# Mutating a minibinder against an Oceanobacillus acetyltransferase

The target was a GNAT family N-acetyltransferase from Oceanobacillus, possibly a single domain of it.

Target sequence: MKVMPVKHATYEQLDDFLTRNDRIDKPLLFDKGFVVEIGGRIEASFILDELDSGGYWLKQLYITQSHAAKLPVLLETILQIARKQEAKIVYVHSHQPVVDILLESLDFQQEKNKQNIPEKSVTSGCWWSYHVS

Starting binder: MSREELYKELRKLAKPFADYVRQLREFNGGFPEVSEEELIEWLEDAFLSMSEEEARLFIKVLKAFAKALEEEEQ

Predicted structure:
């Protein structure tokens, strides 16, 4: 598993991935995104969107269905990348029970106080956080 | 725990793994149903690409998901 900024991937690698996954928001991915190479092919992507106070919002985390088993490992890798970028906290917003179970099992904490979330206009779903240090 | 023992543990979690994959699929709409053979191949291929530490992490997640499924059946 190799994680790299989108700008480090070849056009051919990106085209292959985006053609298979046409629901991905391309402008934000190209601006702040990362891609994940598994077995010589891009099979996952995510965005680390930096917030003003040393936090990050992990957005648009996607992994292909055939590699879903690697999602917990990918999440731990993302936290290490955030740590290297001197992040204090990583936020995730979730609309899916399967994602809530995943995040809880990886020791993310649910944010119950809406004053402590990175985007207060997002009122549905659940917010989760991980203190990186 | 040996690598063989880890694989045996993971194989016991094949049903939770199938539900995990299905739930991700349902969010994105009607994907084709994945055969049992394909799921076992995905599980085996994933295990072969994992370190011992990575495999333990995935097993932990599947056990958490299996527990949640059991509680819903009650």
């Amino acid at each position: 598993m190799k994680v790299m900024p989108v700008k480090h991937a070849t056009y051919e690698q990106l085209d292959d991935f985006l053609t298979r996954n046409d629901r991905i928001d391309k402008p934000l991915l190209f601006d702040k995104g990362f891609v994940v190479e598994i077995g010589g092919r891009i099979e996952a992507s995510f965005i680390l969107d930096e917030l003003d106070s040393g936090g990050y919002w992990l957005k648009q985390l996607y992994i292909t269905q055939s590699h879903a088993a690697k999602l917990p490992v990918l999440l731990e890798t993302i936290l290490q990348i955030a740590r290297k970028q001197e992040a204090k906290i990583v936020y995730v917003h979730s609309h899916q029970p399967v994602v809530d179970i995943l995040l809880e099992s990886l020791d993310f904490q649910q944010e119950k106080n809406k004053q402590n979330i990175p985007e207060k206009s997002v009122t549905s779903g659940c917010w989760w956080s991980y203190h990186v240090s | 725990m040996s690598r063989e023992e880890l694989y045996k543990e993971l194989r016991k979690l094949a049903k939770p793994f199938a539900d995990y994959v299905r739930q991700l699929r349902e969010f994105n709409g009607g994907f084709p149903e994945v055969s049992e053979e394909e799921l076992i191949e995905w599980l085996e291929d994933a295990f072969l690409s994992m370190s011992e530490e990575e495999a333990r992490l995935f097993i932990k997640v599947l056990k958490a998901f299996a527990k949640a499924l059991e509680e819903e059946e009650q």

All structures were computed, and every effect on binding was judged from the modelled interface rather than measured.

## 1. Positions 23 and 65

The first mutant changed the binder's glutamine 23 to glutamate and phenylalanine 65 to valine. Gln23, in helix 1, had rested on target Val98, and Phe65, in helix 3, on Val98 and Ile101. The pair seemed to leave predicted affinity higher, and this mutant became the template. Glu23 still lay against Val98, while Val65 only grazed Ile101. The reduced contact did not explain the gain, and neither mutation could be credited alone.

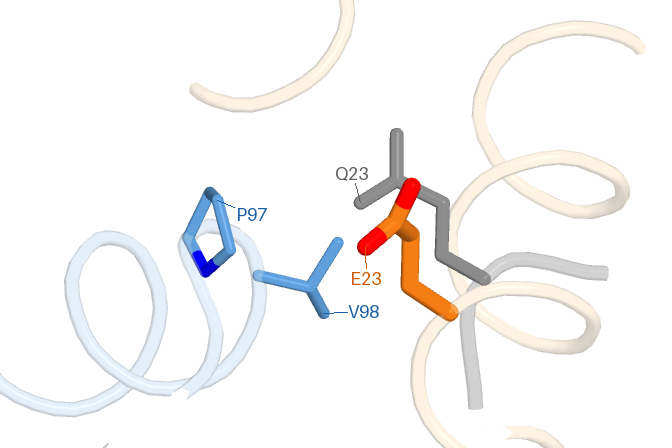
Glutamine 23 to glutamate near target Pro97 and Val98, with the old side chain gray, the new one orange and target residues blue. Dashes in these pictures mark polar contacts in a single prediction; only those that persist from model to model count as bonds in the text.

## 2. Positions 24 and 27

Next came leucine 24 to methionine and phenylalanine 27 to tyrosine. Leu24, in helix 1, had packed against target Leu71 and Val98, and Phe27, in the following loop, had brushed Leu61. Against the template, this mutant lost heavily on predicted affinity. It could not be placed reliably on the target, so no new contacts could be read. Possibly branched leucine fitted that hydrophobic patch better than flexible methionine.

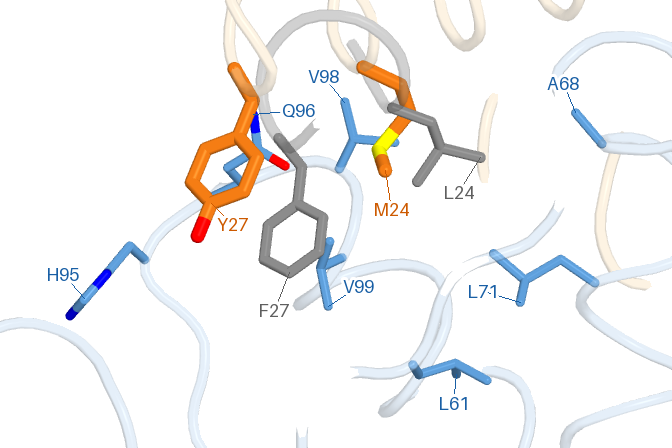
Leucine 24 to methionine and phenylalanine 27 to tyrosine, with target Leu61, Leu71 and Val98.

## 3. Positions 19 and 27

Phenylalanine 27 to tyrosine was now paired with aspartate 19 to glutamate in helix 1. Asp19 had just reached target Val98, as Phe27 had Leu61. The mutant showed essentially unchanged binding in the prediction, and the template was kept. Glu19 remained marginal, Tyr27 lay against target Gln96, and binder Glu23 gained a hydrogen bond to the Val98 backbone. Tyrosine appeared tolerable here, which cast suspicion on Met24 in the previous mutant.

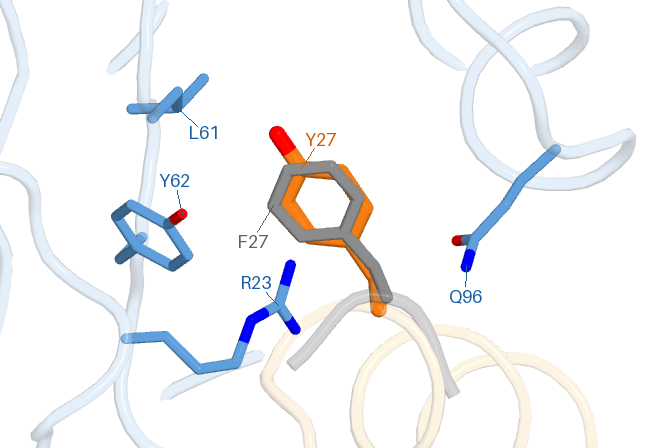
Phenylalanine 27 to tyrosine, with target Arg23, Leu61, Tyr62 and Gln96.

## 4. Positions 28 and 58

This mutant changed asparagine 28 to arginine and phenylalanine 58 to leucine. Asn28, in the loop, had skimmed target Tyr62 and Ile63, while Phe58, in helix 3, had covered Ala69 and Pro72. Predicted affinity increased relative to the template, and both mutations were carried forward.

Arg28 lightly touched target Arg23, Tyr62, Ile63 and Gln65, and Leu58 kept only Ala69. Binder Met50 left Ala69, but in helix 2 Asp45 formed a salt bridge with target Lys70 and Ala46 packed against it. The benefit may have come from this resettling of the binder.

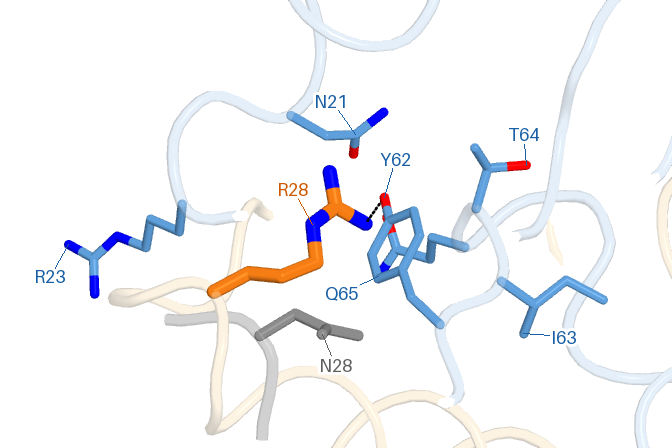
Asparagine 28 to arginine, with target Arg23, Tyr62, Ile63 and Gln65.

## 5. Positions 27, 29 and 46

The mutations were phenylalanine 27 to methionine, glycine 29 to alanine and alanine 46 to asparagine. Phe27 had no persistent partner in this template, Gly29 had grazed target Arg23, and Ala46 had rested on Lys70. Together they appeared to leave predicted affinity far lower.

Neither Met27 nor Ala29 held a contact. Asn46 hydrogen-bonded to target Lys70 and the Ser66 backbone and packed on Ala69. Binder Ser49 also bonded to Lys70 and Met50 returned to Ala69, but the Asp45 salt bridge disappeared. Additional hydrogen bonds need not help, since polar groups must shed water to form them.

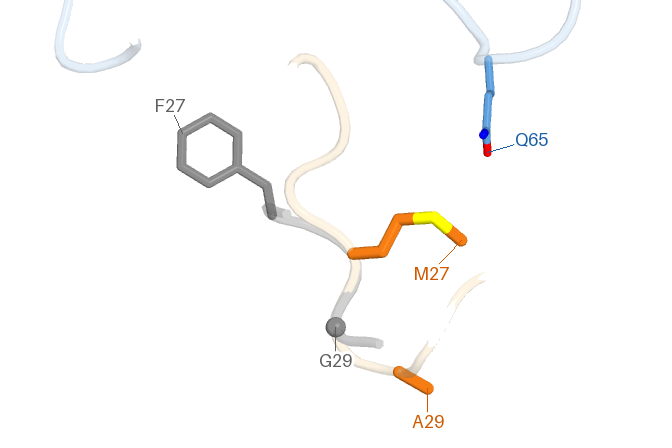
Phenylalanine 27 to methionine and glycine 29 to alanine near target Gln65, with the old binder laid onto the new pose.

## 6. Positions 42 and 46

Alanine 46 to asparagine returned, alongside tryptophan 42 to leucine. Both sat in helix 2, where Trp42 had spanned target Gln65 and Ser66 and Ala46 had met Lys70. This mutant lost to the template on modelled affinity. Leu42 reached only Ser66. Asn46 repeated its earlier contacts, Ser49 again bonded to Lys70, and the salt bridge was again absent. Either the loss of the broad indole ring or the rearrangement around Lys70 could have been responsible.

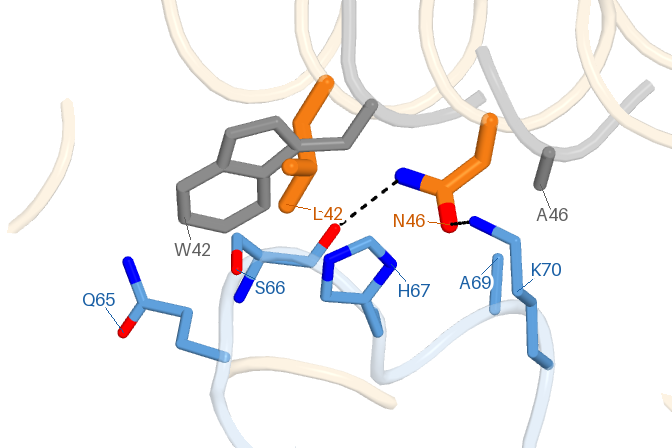
Tryptophan 42 to leucine and alanine 46 to asparagine, with target Gln65, Ser66, Ala69 and Lys70.

## 7. Positions 54 and 64

Helix 3 received glutamate 54 to valine and alanine 64 to leucine. Glu54 had lain against target Val73, and Ala64 had barely reached Ile101 and Ser105. The mutant showed much poorer predicted binding. Val54 kept Val73 and Leu64 packed on Ile101, but binder Leu57 lost target Glu76 and Val61 lost Pro72. The bulkier residue at 64 may have nudged the helix out of its seat.

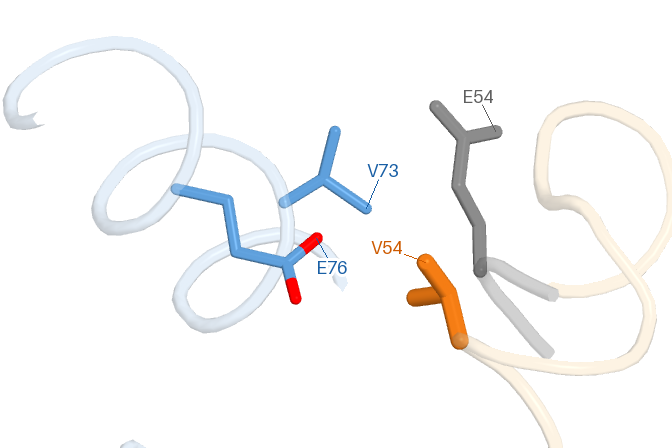
Glutamate 54 to valine, with target Val73 and Glu76.

## 8. Positions 27 and 34

Two loop residues changed: phenylalanine 27 to tyrosine and valine 34 to phenylalanine. Phe27 had lacked a lasting contact, and Val34 had brushed target Gln65. Computed affinity decreased sharply from the template's. Tyr27 packed on target Leu61 and Val99, Phe34 on Gln65, and binder Ala68 on Ile101, while the Asp45 salt bridge broke. These contacts did not explain so large a drop, though the earlier tolerance of Tyr27 made Phe34 the likelier cause.

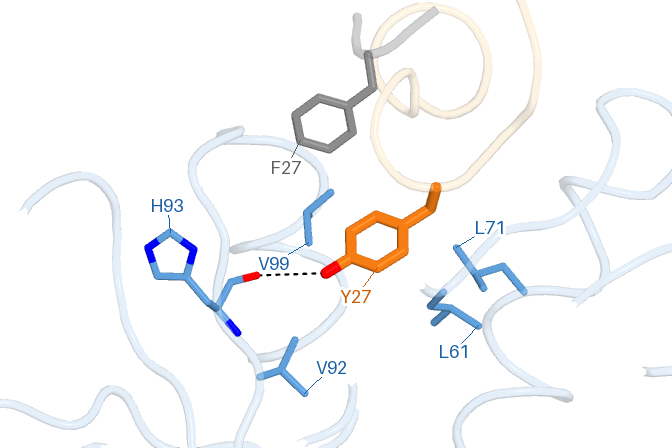
Phenylalanine 27 to tyrosine, with target Leu61, Leu71 and Val99 and the old binder laid onto the new pose.

## 9. Positions 28 and 57

Here the mutations were arginine 28 to glutamate and leucine 57 to tryptophan. Arg28 had made its light loop contacts, while Leu57, in helix 3, had nestled among target Pro72, Glu76 and Leu106. The pair seemed to lower predicted affinity. Glu28 merely grazed target Arg23, forming no salt bridge despite the opposite charges, and Trp57 retained only Glu76. The rigid ring probably fitted poorly where leucine had joined two target helices.

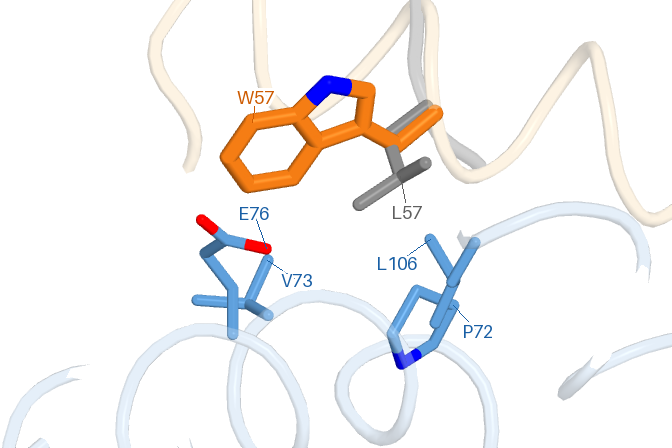
Leucine 57 to tryptophan, with target Pro72, Val73, Glu76 and Leu106.

## 10. Positions 32 and 58

This mutant carried proline 32 to alanine and leucine 58 to asparagine. Pro32, in the loop, had skimmed target Gln65, and Leu58 had packed on Ala69. Against the template, it lost by a wide margin on predicted affinity. Ala32 still skimmed Gln65, and Asn58 hydrogen-bonded to the Ala69 backbone. That bond was probably poor compensation for a polar amide at a position where phenylalanine and leucine had supplied hydrophobic packing.

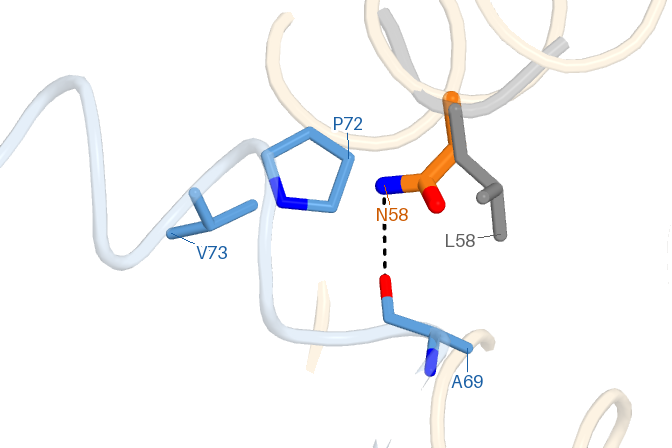
Leucine 58 to asparagine, with target Ala69, Pro72 and Val73.

## 11. Positions 28 and 31

The loop mutations were arginine 28 to lysine and phenylalanine 31 to leucine. Both old residues had lightly touched target Gln65, and Arg28 also Arg23, Tyr62 and Ile63. The mutant showed about the same modelled binding and was not adopted. Lys28 packed on Tyr62 and hydrogen-bonded to the Ile63 backbone, while Leu31 stayed peripheral. Preserving charge at one position and hydrophobicity at the other apparently changed little.

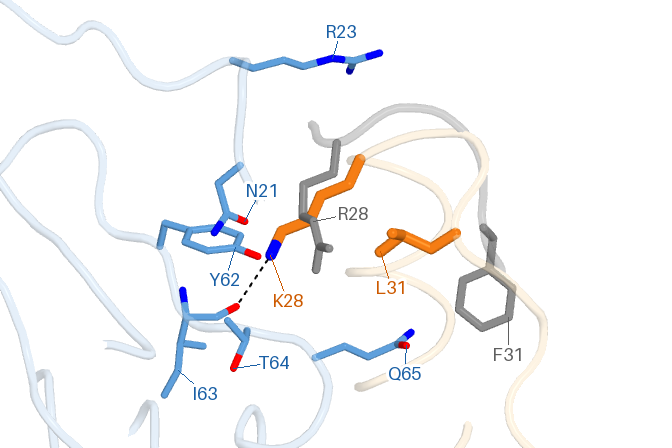
Arginine 28 to lysine and phenylalanine 31 to leucine, with target Tyr62, Ile63 and Gln65.

## 12. Positions 28 and 31

Arginine 28 to lysine was repeated with phenylalanine 31 to methionine, replacing the same light contacts around target Gln65. Predicted affinity was roughly maintained, and the template stayed. Met31 packed on Gln65, but Lys28 now had no stable partner. Its hydrogen bond in the previous mutant had therefore probably been worth little.

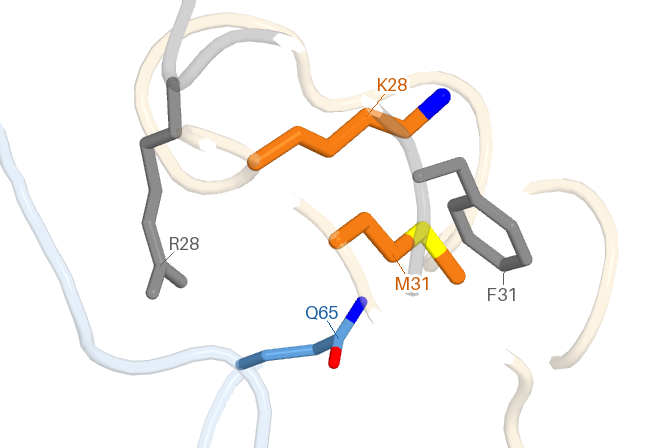
Arginine 28 to lysine and phenylalanine 31 to methionine near target Gln65, with the old binder laid onto the new pose.

## 13. Positions 28 and 42

This mutant combined arginine 28 to leucine with tryptophan 42 to leucine. Arg28 had touched the target only loosely, whereas Trp42 had covered Gln65 and Ser66. The combination appeared to leave predicted affinity lower. Leu28 packed on target Ile63 and Gln65, and binder Val34 on Gln65, but Leu42 held only Ser66, and both Asp45 and Ala46 lost Lys70. A second decline with Leu42 suggested that the large ring mattered.

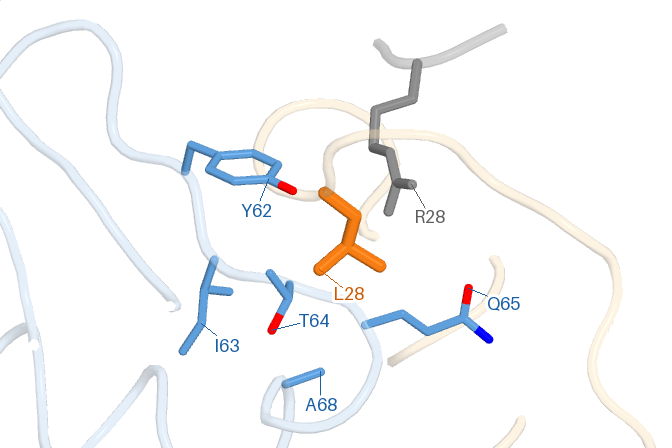
Arginine 28 to leucine, with target Ile63, Thr64 and Gln65 and the old binder laid onto the new pose.

## 14. Positions 28, 31 and 46

The mutations were arginine 28 to tyrosine, phenylalanine 31 to asparagine and alanine 46 to leucine. The first two residues had brushed the target around Gln65, and Ala46 had packed on Lys70. This mutant lost badly to the template on computed affinity.

Tyr28 lay against target Thr64, Gln65 and Ala68, Asn31 had no regular contact, and Leu46 met Ala69. Binder Ser49 bonded to Lys70 and binder Ala68 gained Ile101, but the salt bridge went, as did Lys60's packing on target Ser105. As with asparagine, a larger residue at 46 may have disturbed the seating of helix 2.

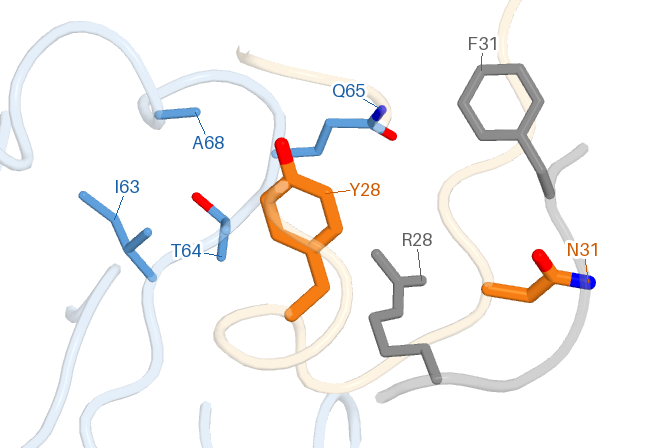
Arginine 28 to tyrosine and phenylalanine 31 to asparagine, with target Thr64, Gln65 and Ala68 and the old binder laid onto the new pose.

## 15. Positions 17, 24 and 49

Next were phenylalanine 17 to leucine, leucine 24 to valine and serine 49 to asparagine. In helix 1, Phe17 had packed on target Ala69, and Leu24 on Leu71 and Val98. Ser49, in helix 2, had grazed Lys70. The mutant showed far poorer predicted binding, with no trustworthy placement on the target. Shrinking two hydrophobic residues plausibly undermined helix 1, and both replacements of Leu24 had now coincided with an uncertain pose.

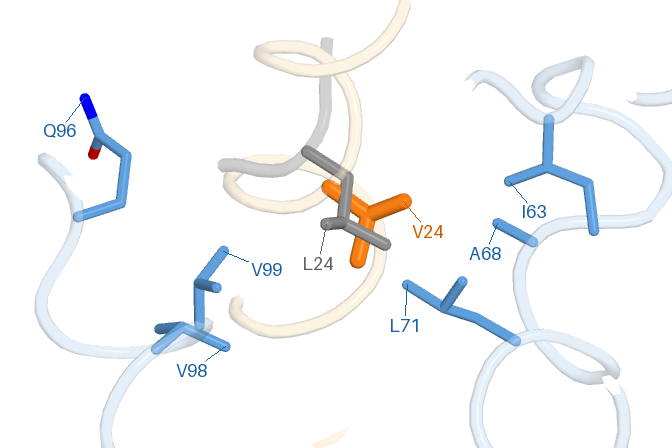
Leucine 24 to valine, with target Ala68, Leu71 and Val98.

## 16. Positions 28, 29 and 32

The loop received arginine 28 to leucine, glycine 29 to alanine and proline 32 to lysine. All had made only glancing contacts with the target: Arg28 with Arg23, Tyr62, Ile63 and Gln65, Gly29 with Arg23, and Pro32 with Gln65. Predicted affinity increased, and this mutant became the template.

Leu28 packed on Gln65 and hydrogen-bonded through its backbone to target Arg23. Ala29 nestled against target Phe17, Asn21 and Thr64 and made a backbone-to-backbone bond with Ile63. The Lys32 backbone bonded to Gln65. Nearby, binder Glu26 engaged Gln96 and Val99, and Phe27 reached Leu102. Binder Tyr20 lost Val98, and the Asp45 salt bridge vanished, so it was evidently dispensable.

The loop seemed to have settled onto the target as a unit. Leu28 and Ala29 had each appeared in mutants that fared worse, so the gain may have depended on the combination.

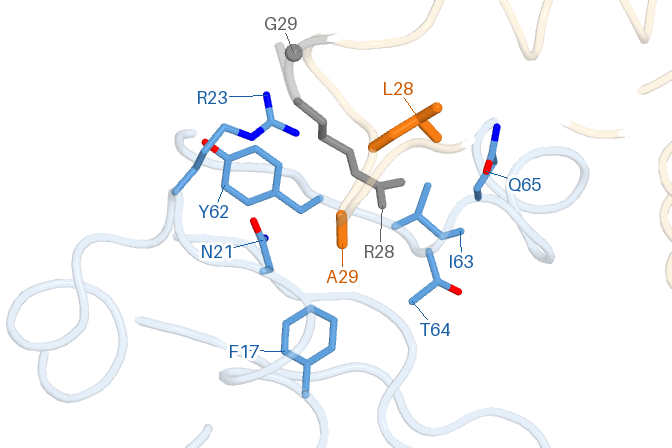
Arginine 28 to leucine and glycine 29 to alanine, with target Phe17, Asn21, Arg23, Ile63, Thr64 and Gln65 and the old binder laid onto the new pose.

## 17. Positions 34, 46 and 57

This mutant changed valine 34 to lysine, alanine 46 to asparagine and leucine 57 to threonine. Val34 had brushed target Gln65, and Ala46 had skimmed Ala69 and Lys70. Leu57 had packed among Pro72, Val73, Glu76 and Leu106. The three seemed to leave predicted affinity far lower, and no dependable pose emerged. Small, polar threonine probably could not fill leucine's place, although Asn46 had also accompanied earlier losses.

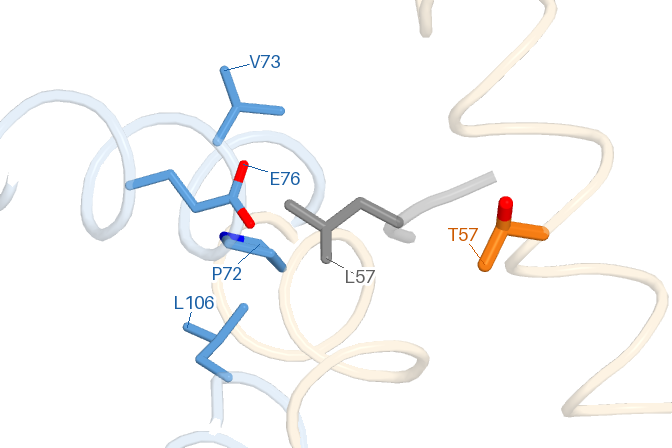
Leucine 57 to threonine, with target Pro72, Val73, Glu76 and Leu106 and the mutant laid onto the earlier design's pose.

## The best design and what the target wants

Mutant 16 was the best overall, with a confidently modelled interface and far better predicted binding than the starting design. It carried Glu23, Leu28, Ala29, Lys32, Leu58 and Val65.

Final binder: MSREELYKELRKLAKPFADYVRELREFLAGFKEVSEEELIEWLEDAFLSMSEEEARLLIKVLKAVAKALEEEEQ

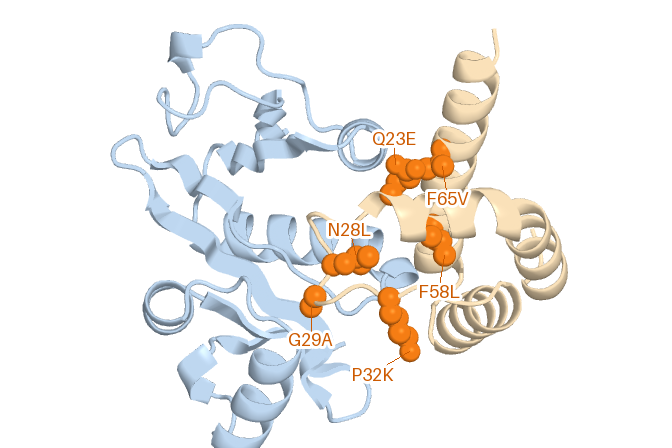
The final complex, with the target pale blue, the binder pale orange and side chains that differ from the start as orange spheres.

The predictions favored hydrophobic side chains of well-matched size on the target's helices: Leu24 against Leu71 and Val98, Leu57 against Pro72, Val73 and Leu106, and Phe17 and Leu58 against Ala69. The broad ring of Trp42 was preferred over leucine at target Gln65 and Ser66. Binder Tyr20, Lys60 and Val61, never mutated, completed this surface, the first two bonding to the backbones of target Ala68 and Ser105.

They also favored a closely fitted loop from binder residues 25 to 32, held largely by backbone hydrogen bonds with target Arg23, Ile63, Gln65 and Gln96. It had Phe27 among target Leu61, Leu71, Val99 and Leu102, a leucine at 28 and a compact alanine at 29.

The predictions argued against replacing Leu24, Trp42 or Leu57, putting a polar residue at 58, or enlarging the residues at 34, 46 or 64, though each such mutation was tested only alongside others. Extra side-chain hydrogen bonds around target Lys70 brought no predicted advantage.